Mutating a nanobody against a mycobacterial anti-sigma factor antagonist

The target was an anti-sigma factor antagonist from Mycobacteriaceae, or possibly one domain of it. The site spanned helices and loops, mixing exposed hydrophobic side chains with acidic and other polar ones.

Target sequence: MQQFTEREVDGVIVVAAMGAVDMLTAPQLQDVITAAAQRKPSGLIVDMTEVDFLGSAGMQVLMASRNKLDPQTRFAVVADGPATSRPLKITGIADYIEMFSALDVALTNFSS

Starting nanobody: QVQLVESGGGVVQPGRSLRLSCAASGFTLSDYDTGWYRQAPGKQRELVAYIELILGIIRYADSVKGRFTISRDNSKNTMYLQMNSLKPEDTAVYYCARMNLEDPYYGYWGQGTQVTVSS

Here is the predicted structure of the unmutated complex.
């Protein structure tokens, strides 16, 4: 089972993550996001519903991705739990990246 | 200069314990995410135990939960891995590591210390 997978929904690429995003795996997440971004999607969502640990390296990848993406690509994360949304809010990263509590909410929002 | 030096590895029988130490220099351990990783021959390097800086959350690999404990002694700038109830499957080179704030692609790693669990 791949820790980071991607799929496309109506021009939006969803990168689904699971498990621990730490210093060893965060570069792998960065690689998947970079490859997805090169396809110039209308949106890119990192779905962290199945992430049980988000370390500082993972948060750094999210900010770097937000800062490097084409302005025409809308970027958001799905995070709702103590392992993901809480560290993002405490660090202040949530002030710079759109966050949704569930993937279906994010996809509906991206289509409106 | 950032440096991480592991020690405490050795050859032990199954069911025994070891304590690994990671002496850090050039930085303060408590300012960074840090952790222990291991690599068995022919396998990919894997997480053993990791401490997230901001909330202090500790993540253990499922295979070591209840047997291994990660800790830090900030006065000695040293991180530890207490390994109890060792199994042959724990045989690996163990590395301590620190994230790189400037480049997440290139973390800081120690040289590794060998742990061998054999009957």
């Amino acid at each position: 089972m791949q820790q980071f997978t991607e799929r496309e929904v109506d021009g939006v690429i969803v990168v689904a993550a699971m498990g621990a995003v730490d210093m060893l795996t965060a570069p792998q997440l960065q690689d998947v996001i970079t490859a997805a971004a090169q396809r110039k999607p209308s949106g890119l969502i990192v779905d962290m519903t199945e992430v049980d640990f988000l370390g500082s390296a993972g948060m750094q990848v999210l900010m770097a991705s937000r800062n490097k993406l084409d302005p025409q690509t809308r970027f958001a994360v799905v995070a709702d739990g103590p392992a993901t949304s809480r560290p993002l809010k405490i660090t202040g990263i949530a002030d710079y990246i759109e966050m949704f509590s569930a993937l279906d909410v994010a996809l509906t929002n991206f289509s409106s | 200069q950032v440096q991480l030096v592991e020690s405490g590895g050795g050859v032990v029988q199954p069911g025994r314990s070891l304590r690994l130490s990671c002496a850090a220099s050039g930085f303060t351990l408590s300012d960074y995410d840090t952790g222990w990783y291991r690599q068995a021959p022919g396998k990919q390097r894997e997480l053993v135990a990791y401490i997230e800086l901001i909330l202090g959350i500790i993540r253990y690999a499922d295979s070591v939960k209840g047997r291994f404990t990660i800790s830090r002694d900030n006065s000695k700038n040293t991180m530890y891995l207490q390994m109890n109830s060792l199994k042959p499957e724990d045989t690996a080179v163990y590395y301590c590591a620190r994230m790189n704030l400037e480049d997440p692609y290139y973390g800081y790693w120690g040289q590794g210390t060998q742990v061998t669990v054999s009957s």

Binding was never measured, so every structure and outcome here is a computed prediction. A script chose the mutations, and each step was built on and compared with the reference, meaning the best design up to that point. Residues are numbered sequentially along each chain, without an antibody numbering scheme.

Step 1 changed the binder's Met99 to Ala in CDR3, and the modelled interface improved. Methionine had rested against target Ser56 and Ala57, whereas alanine only grazed Met23 and Ser56. Binder Leu47, Ile54 and Leu101 picked up contacts, although Leu101 lost its backbone hydrogen bond to target Gln60. Removing methionine may have let the surrounding surface settle differently. This variant became the reference.

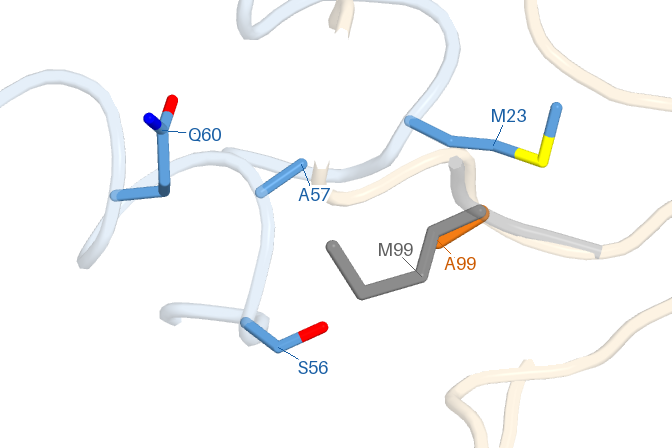
Met99 to Ala, with the old side chain in gray, the new one in orange, and target Met23, Ser56, Ala57 and Gln60 in blue. In every panel, a dashed line is a polar contact in that particular model; the text follows the consensus of the predictions, so the two can differ.

Step 2, Tyr105 to Arg in CDR3, came out level with the reference and was not kept. Tyrosine had lain against target Pro27 and hydrogen-bonded to Gln30 and Asp31. Arginine retained only the bond to Gln30, and despite its positive charge it formed no salt bridge with Asp31.

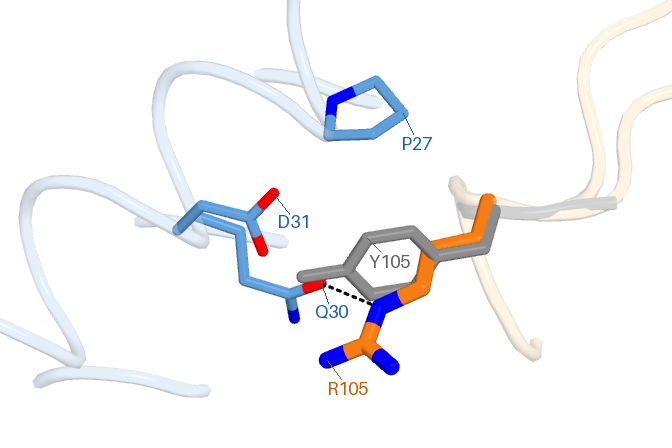
Tyr105 to Arg beside target Pro27, Gln30 and Asp31.

In step 3, Tyr105 to Phe scored below the reference. The ring still met target Pro27 and Gln30, but without a hydroxyl it could not hydrogen-bond to Gln30 or Asp31. Binder Leu47 and Leu101 also lost contacts. Since the side chains differ only by that hydroxyl, the polar tip probably mattered.

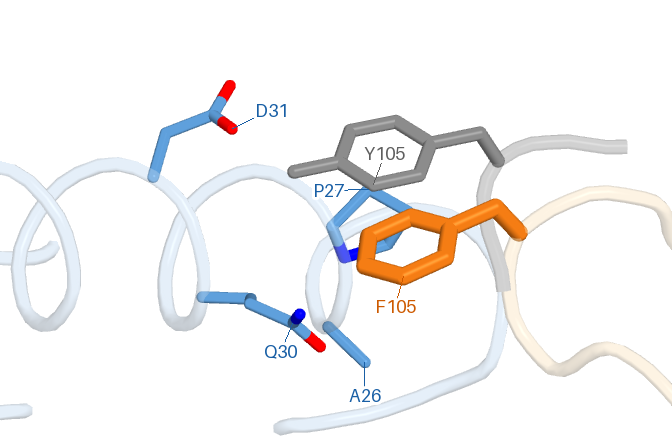
Tyr105 to Phe with target Ala26, Pro27, Gln30 and Asp31.

Step 4 tried Tyr105 to Trp, which came out behind in the prediction. The larger ring touched target Pro27 and Asp31 but reproduced none of tyrosine's hydrogen bonding. Tryptophan does carry a donor, though apparently not in a useful place here.

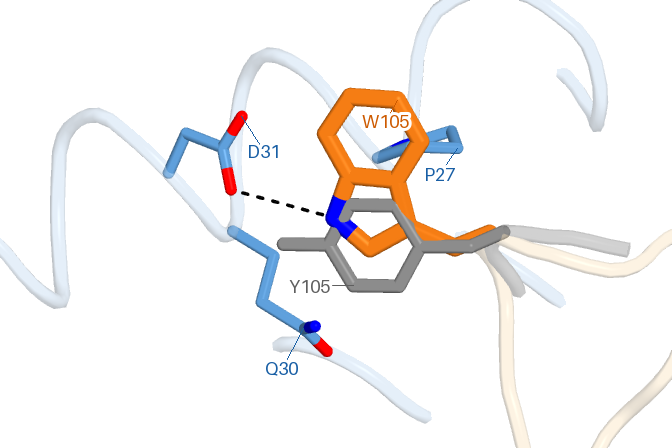
Tyr105 to Trp near target Pro27, Gln30 and Asp31.

Step 5, Tyr108 to Phe in CDR3, was predicted to be tolerated. Either ring merely brushed target Met23, so the hydroxyl had no evident interface role to lose. Binder Arg59 gained some packing against target Asp52, but the reference stayed as it was.

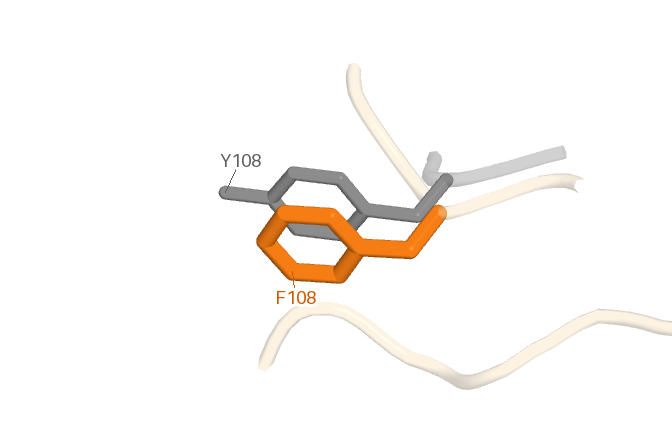
Tyr108 to Phe, with no target residue near enough to be drawn.

Step 6 changed Glu52 to Lys in CDR2 and was predicted to be severely damaging. Glutamate had leaned on target Phe53, and with lysine the binder could not be placed reliably. Reversing the charge or lengthening the side chain may have disturbed this region, but there were no trustworthy new contacts to show how.

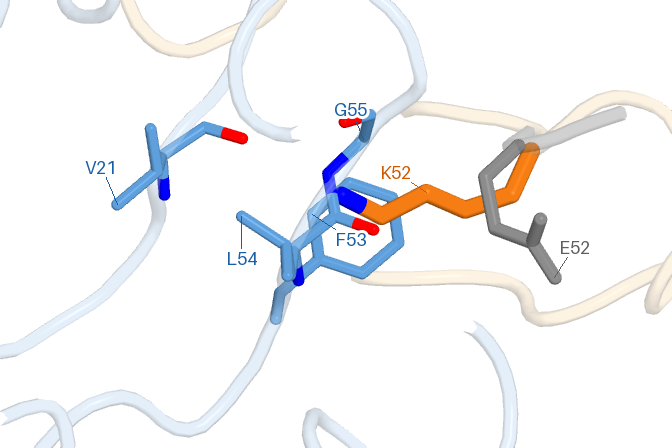
Glu52 to Lys, laid onto the earlier design's pose, with target Val21, Phe53, Leu54 and Gly55.

Step 7 combined Ile54 to Arg in CDR2 with Leu101 to Phe in CDR3, and the modelled interface deteriorated. Arginine kept isoleucine's contact with target Thr91 but lost Ile90. Phenylalanine reached beyond target Ser56 to Ala57 and Gln60, while binder Tyr37 and Leu47 lost packing against target Asp22. A charge beside a hydrophobic patch was a plausible cost, but neither mutation was tested alone.

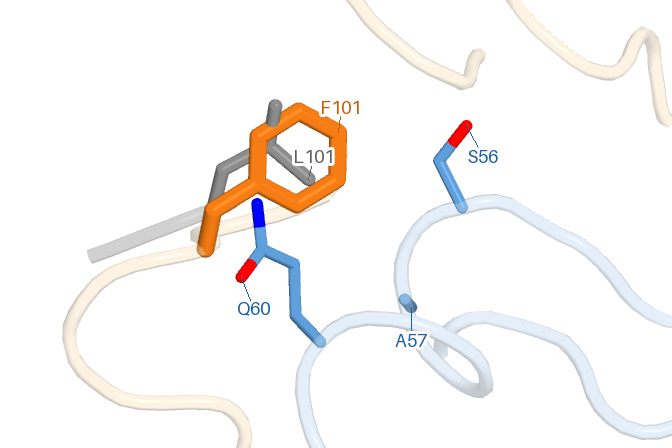
Leu101 to Phe with target Ser56, Ala57 and Gln60.

In step 8, Tyr105 to His came out ahead in the prediction. Histidine kept the contact with target Pro27 and the hydrogen bonds to Gln30 and Asp31. Elsewhere, binder Tyr50 gained a hydrogen bond to the backbone of target Met23, and binder Leu101 reached target Ala57. A smaller ring serving the same polar partners may have eased the overall fit. His105 joined Ala99 in the reference.

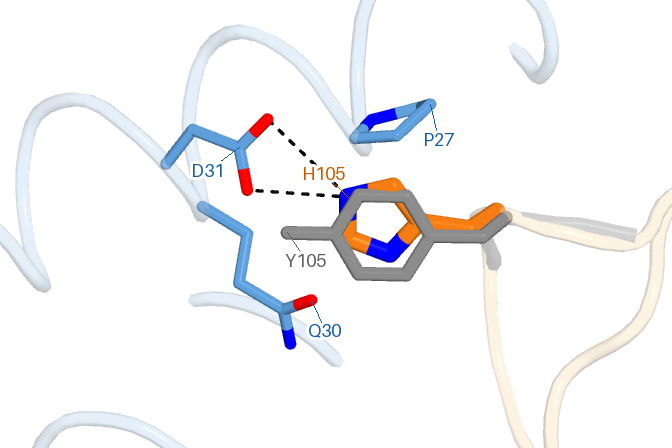
Tyr105 to His beside target Pro27, Gln30 and Asp31.

Step 9, Tyr50 to Gly in CDR2, scored about the same as the reference and was not adopted. Tyrosine had contacted target Asp22, Met23 and Phe53, whereas glycine scarcely reached Phe53. The lost contacts did not explain the unchanged outcome, which suggested that tyrosine brought little net benefit.

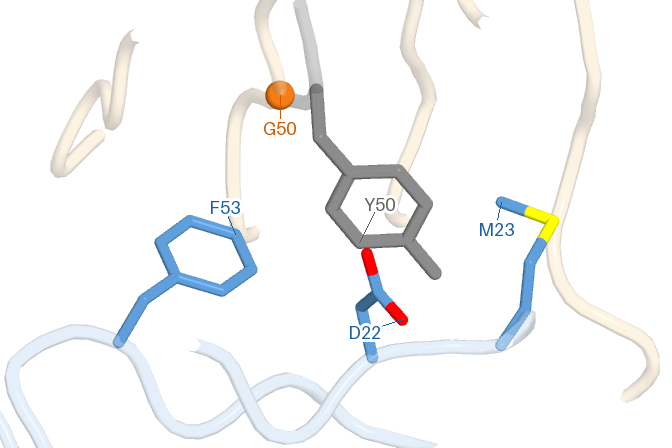
Tyr50 to Gly with target Asp22, Met23 and Phe53.

Step 10 changed Arg59 to Phe in CDR2 and was expected to reduce affinity. Phenylalanine preserved the packing against target Ala20 and Phe53, but it could only touch target Asp52, where arginine had formed a salt bridge. A neutral ring was probably a poor substitute for that charge pairing.

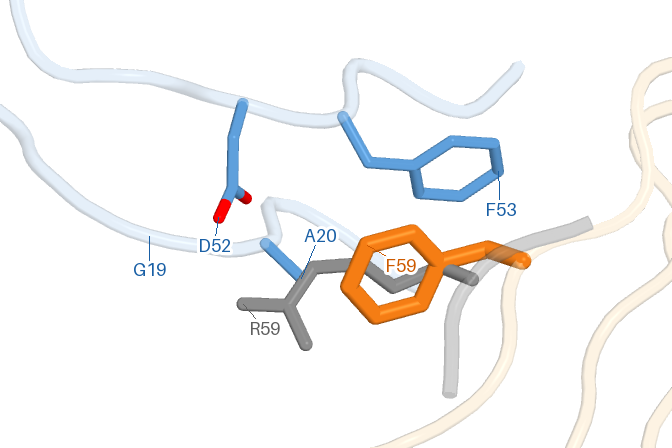
Arg59 to Phe near target Gly19, Ala20, Asp52 and Phe53.

With His105 to Val in step 11, the modelled interface deteriorated sharply. Short and nonpolar, valine made only glancing contact with target Pro27 and Gln30 and gave up the hydrogen bonds to Gln30 and Asp31. Losing packing and polar bonding together likely accounted for the size of the drop.

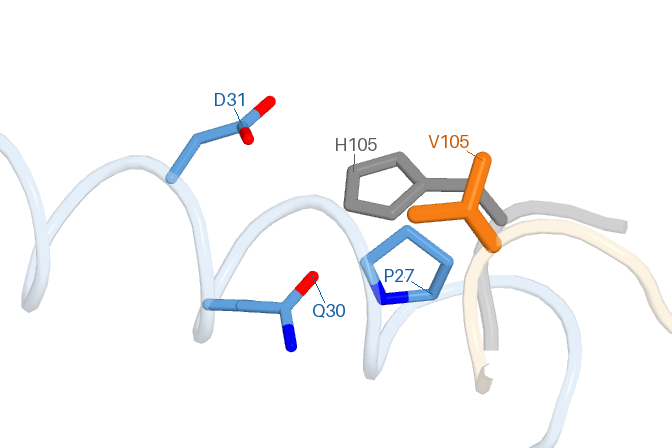
His105 to Val with target Pro27, Gln30 and Asp31.

Step 12, Tyr50 to Asp, was predicted to be advantageous. It removed tyrosine's contacts with target Asp22, Met23 and Phe53 and put a negative charge close to Asp22, normally a repulsive arrangement. Binder Tyr37 also lost its hydrogen bond to that residue. However, binder Arg59 now formed a salt bridge with Asp22, and binder Leu101 met target Gln60. The new ion pair may have outweighed the costs, and Asp50 was carried forward.

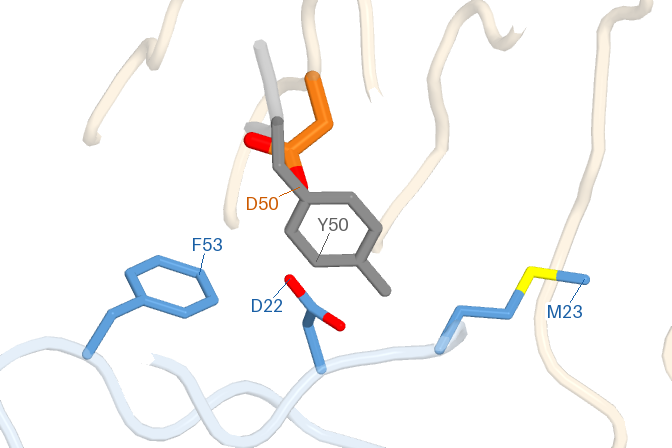
Tyr50 to Asp beside target Asp22, Met23 and Phe53.

Step 13 paired Arg59 to His with Leu101 to Trp and scored far below the reference. Histidine, shorter and mostly neutral, still touched target Phe53 but lost the salt bridge to Asp22. Tryptophan kept the backbone hydrogen bond that Leu101 by then made to target Gln60, but not the packing. Binder Asp33 in CDR1 also lost part of its hold on target Ser56. Either mutation could have contributed.

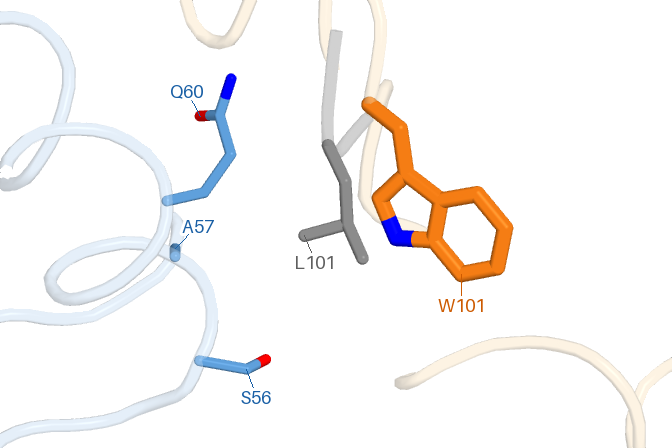
Leu101 to Trp with target Ser56, Ala57 and Gln60.

Step 14 introduced Leu53 to Val in CDR2 and Ala99 to Phe in CDR3, a pair expected to enhance affinity. Binder position 53 had no consistent target contact before or after. Phenylalanine settled against target Met23, Ser56 and Ala57, a surface alanine had hardly reached, and binder Ile57 gained contact with target Phe53. A rigid ring may have filled this space better than the original methionine, though an indirect effect of valine could not be excluded. Both mutations entered the reference.

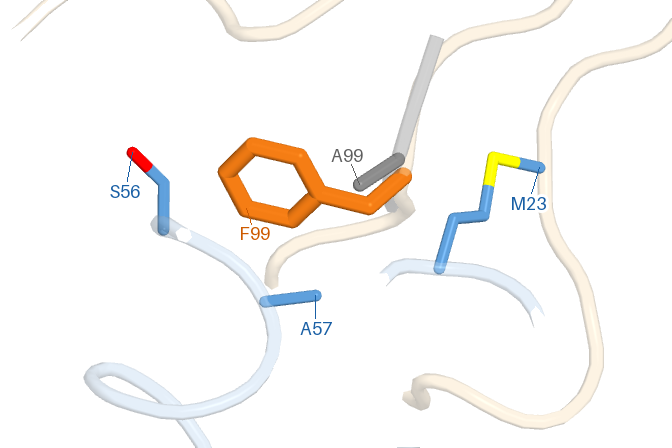
Ala99 to Phe near target Met23, Ser56 and Ala57.

In step 15, Leu101 to Val with Pro104 to Glu, both in CDR3, came out far behind in the prediction. Valine kept target Gln60 and added Ala64, but glutamate found no lasting replacement for proline's contacts with target Pro27, Gln30 and Val61. The binder shifted, and its Asp33 lost contacts with target Ser56. Proline's rigidity may have supported the loop, although the paired change left this unresolved.

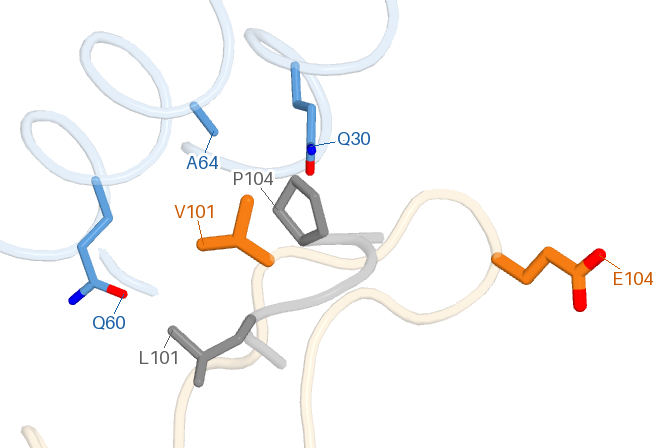
Leu101 to Val and Pro104 to Glu, with the old binder laid onto the new pose, beside target Gln30, Gln60 and Ala64.

Step 16 reverted His105 to Tyr and scored below the reference. In this background histidine hydrogen-bonded to target Gln30, Asp31 and the backbone of Pro27. Tyrosine lay against Pro27 and Asp31 but bonded only to Asp31, again suggesting that histidine's geometry suited these partners better.

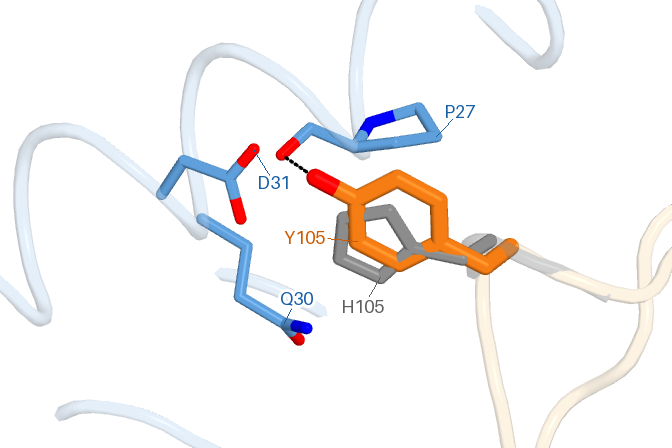
His105 to Tyr with target Pro27, Gln30 and Asp31.

Step 17, Ile54 to Pro, was predicted to be strongly damaging. Isoleucine had covered target Pro87, Ile90 and Thr91, while proline reached only Thr91. Neighbouring binder Leu55 left target Arg86 and Pro87 for Ile90. Proline restricts the backbone, so it may have distorted CDR2 as well as reducing hydrophobic coverage.

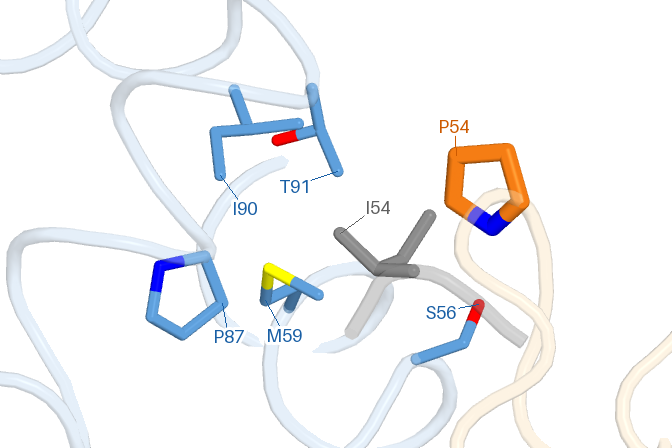
Ile54 to Pro near target Ser56, Met59, Pro87, Ile90 and Thr91.

Step 18 made two CDR2 mutations, Leu55 to Val and Arg59 to Tyr, and the modelled interface deteriorated greatly. Valine maintained leucine's contacts with target Arg86 and Pro87. Tyrosine rested against target Ala20, Asp52 and Phe53, but the salt bridge to Asp22 was gone. Binder Ile54 and Pro104 also lost some packing.

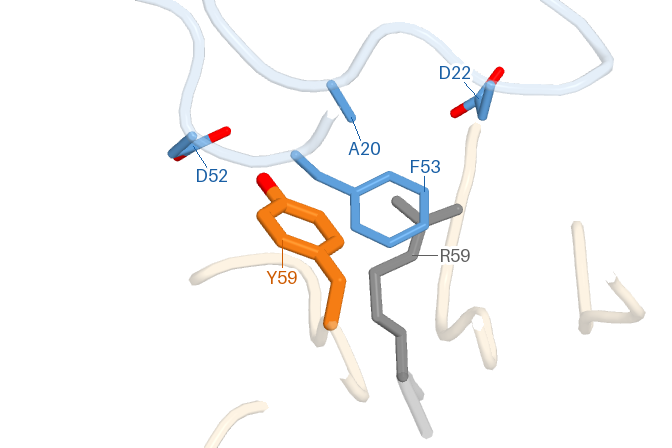
Arg59 to Tyr with target Ala20, Asp22, Asp52 and Phe53.

Step 19 tested Arg59 to Tyr alone, and it scored far below the reference. Tyrosine again traded the salt bridge to target Asp22 for contacts with Ala20 and Asp52, while keeping Phe53. This mutation was therefore enough for a large predicted loss without any change at Leu55, probably because it removed the positive charge that offset binder Asp50 and target Asp22.

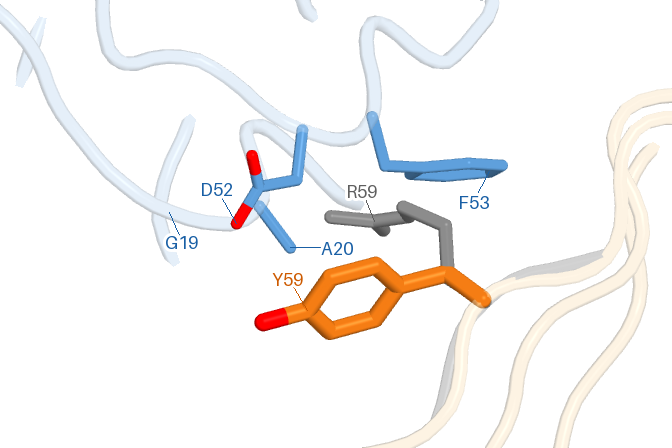
Arg59 to Tyr, with the old binder laid onto the new pose, beside target Gly19, Ala20, Asp52 and Phe53.

The best design overall came from step 14. Relative to the start it carried Tyr50 to Asp, Leu53 to Val, Met99 to Phe and Tyr105 to His. It scored far above the starting nanobody, and its interface was predicted with confidence.

Final sequence: QVQLVESGGGVVQPGRSLRLSCAASGFTLSDYDTGWYRQAPGKQRELVADIEVILGIIRYADSVKGRFTISRDNSKNTMYLQMNSLKPEDTAVYYCARFNLEDPHYGYWGQGTQVTVSS

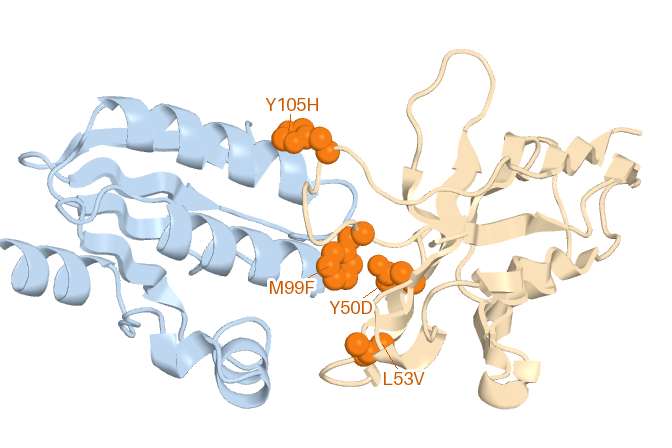
The whole final complex, with the target in pale blue, the binder in pale orange, and side chains that differ from the start as orange spheres.

For this target, the predictions favored well-placed polar side chains around hydrophobic packing. Binder position 105 did best with histidine, a compact ring able to hydrogen-bond to target Gln30 and Asp31. Position 59 favored arginine, which paired with target Asp22 once binder position 50 was aspartate. Phe99, favored together with Val53, covered target Met23, Ser56 and Ala57. Binder Ile54 and Leu55 supplied aliphatic packing along the target helix from Arg86 to Thr91. Binder Asp33 bonded to target Ser56, and framework Tyr37 and Trp109 covered target Met23 and Leu24, though those binder positions were never varied.

The predictions argued against nonpolar or oversized side chains at binder position 105, aromatic replacements for Arg59, lysine at 52 and proline at 54. On the weaker evidence of paired mutations, they also favored leaving Leu101 and Pro104 in place.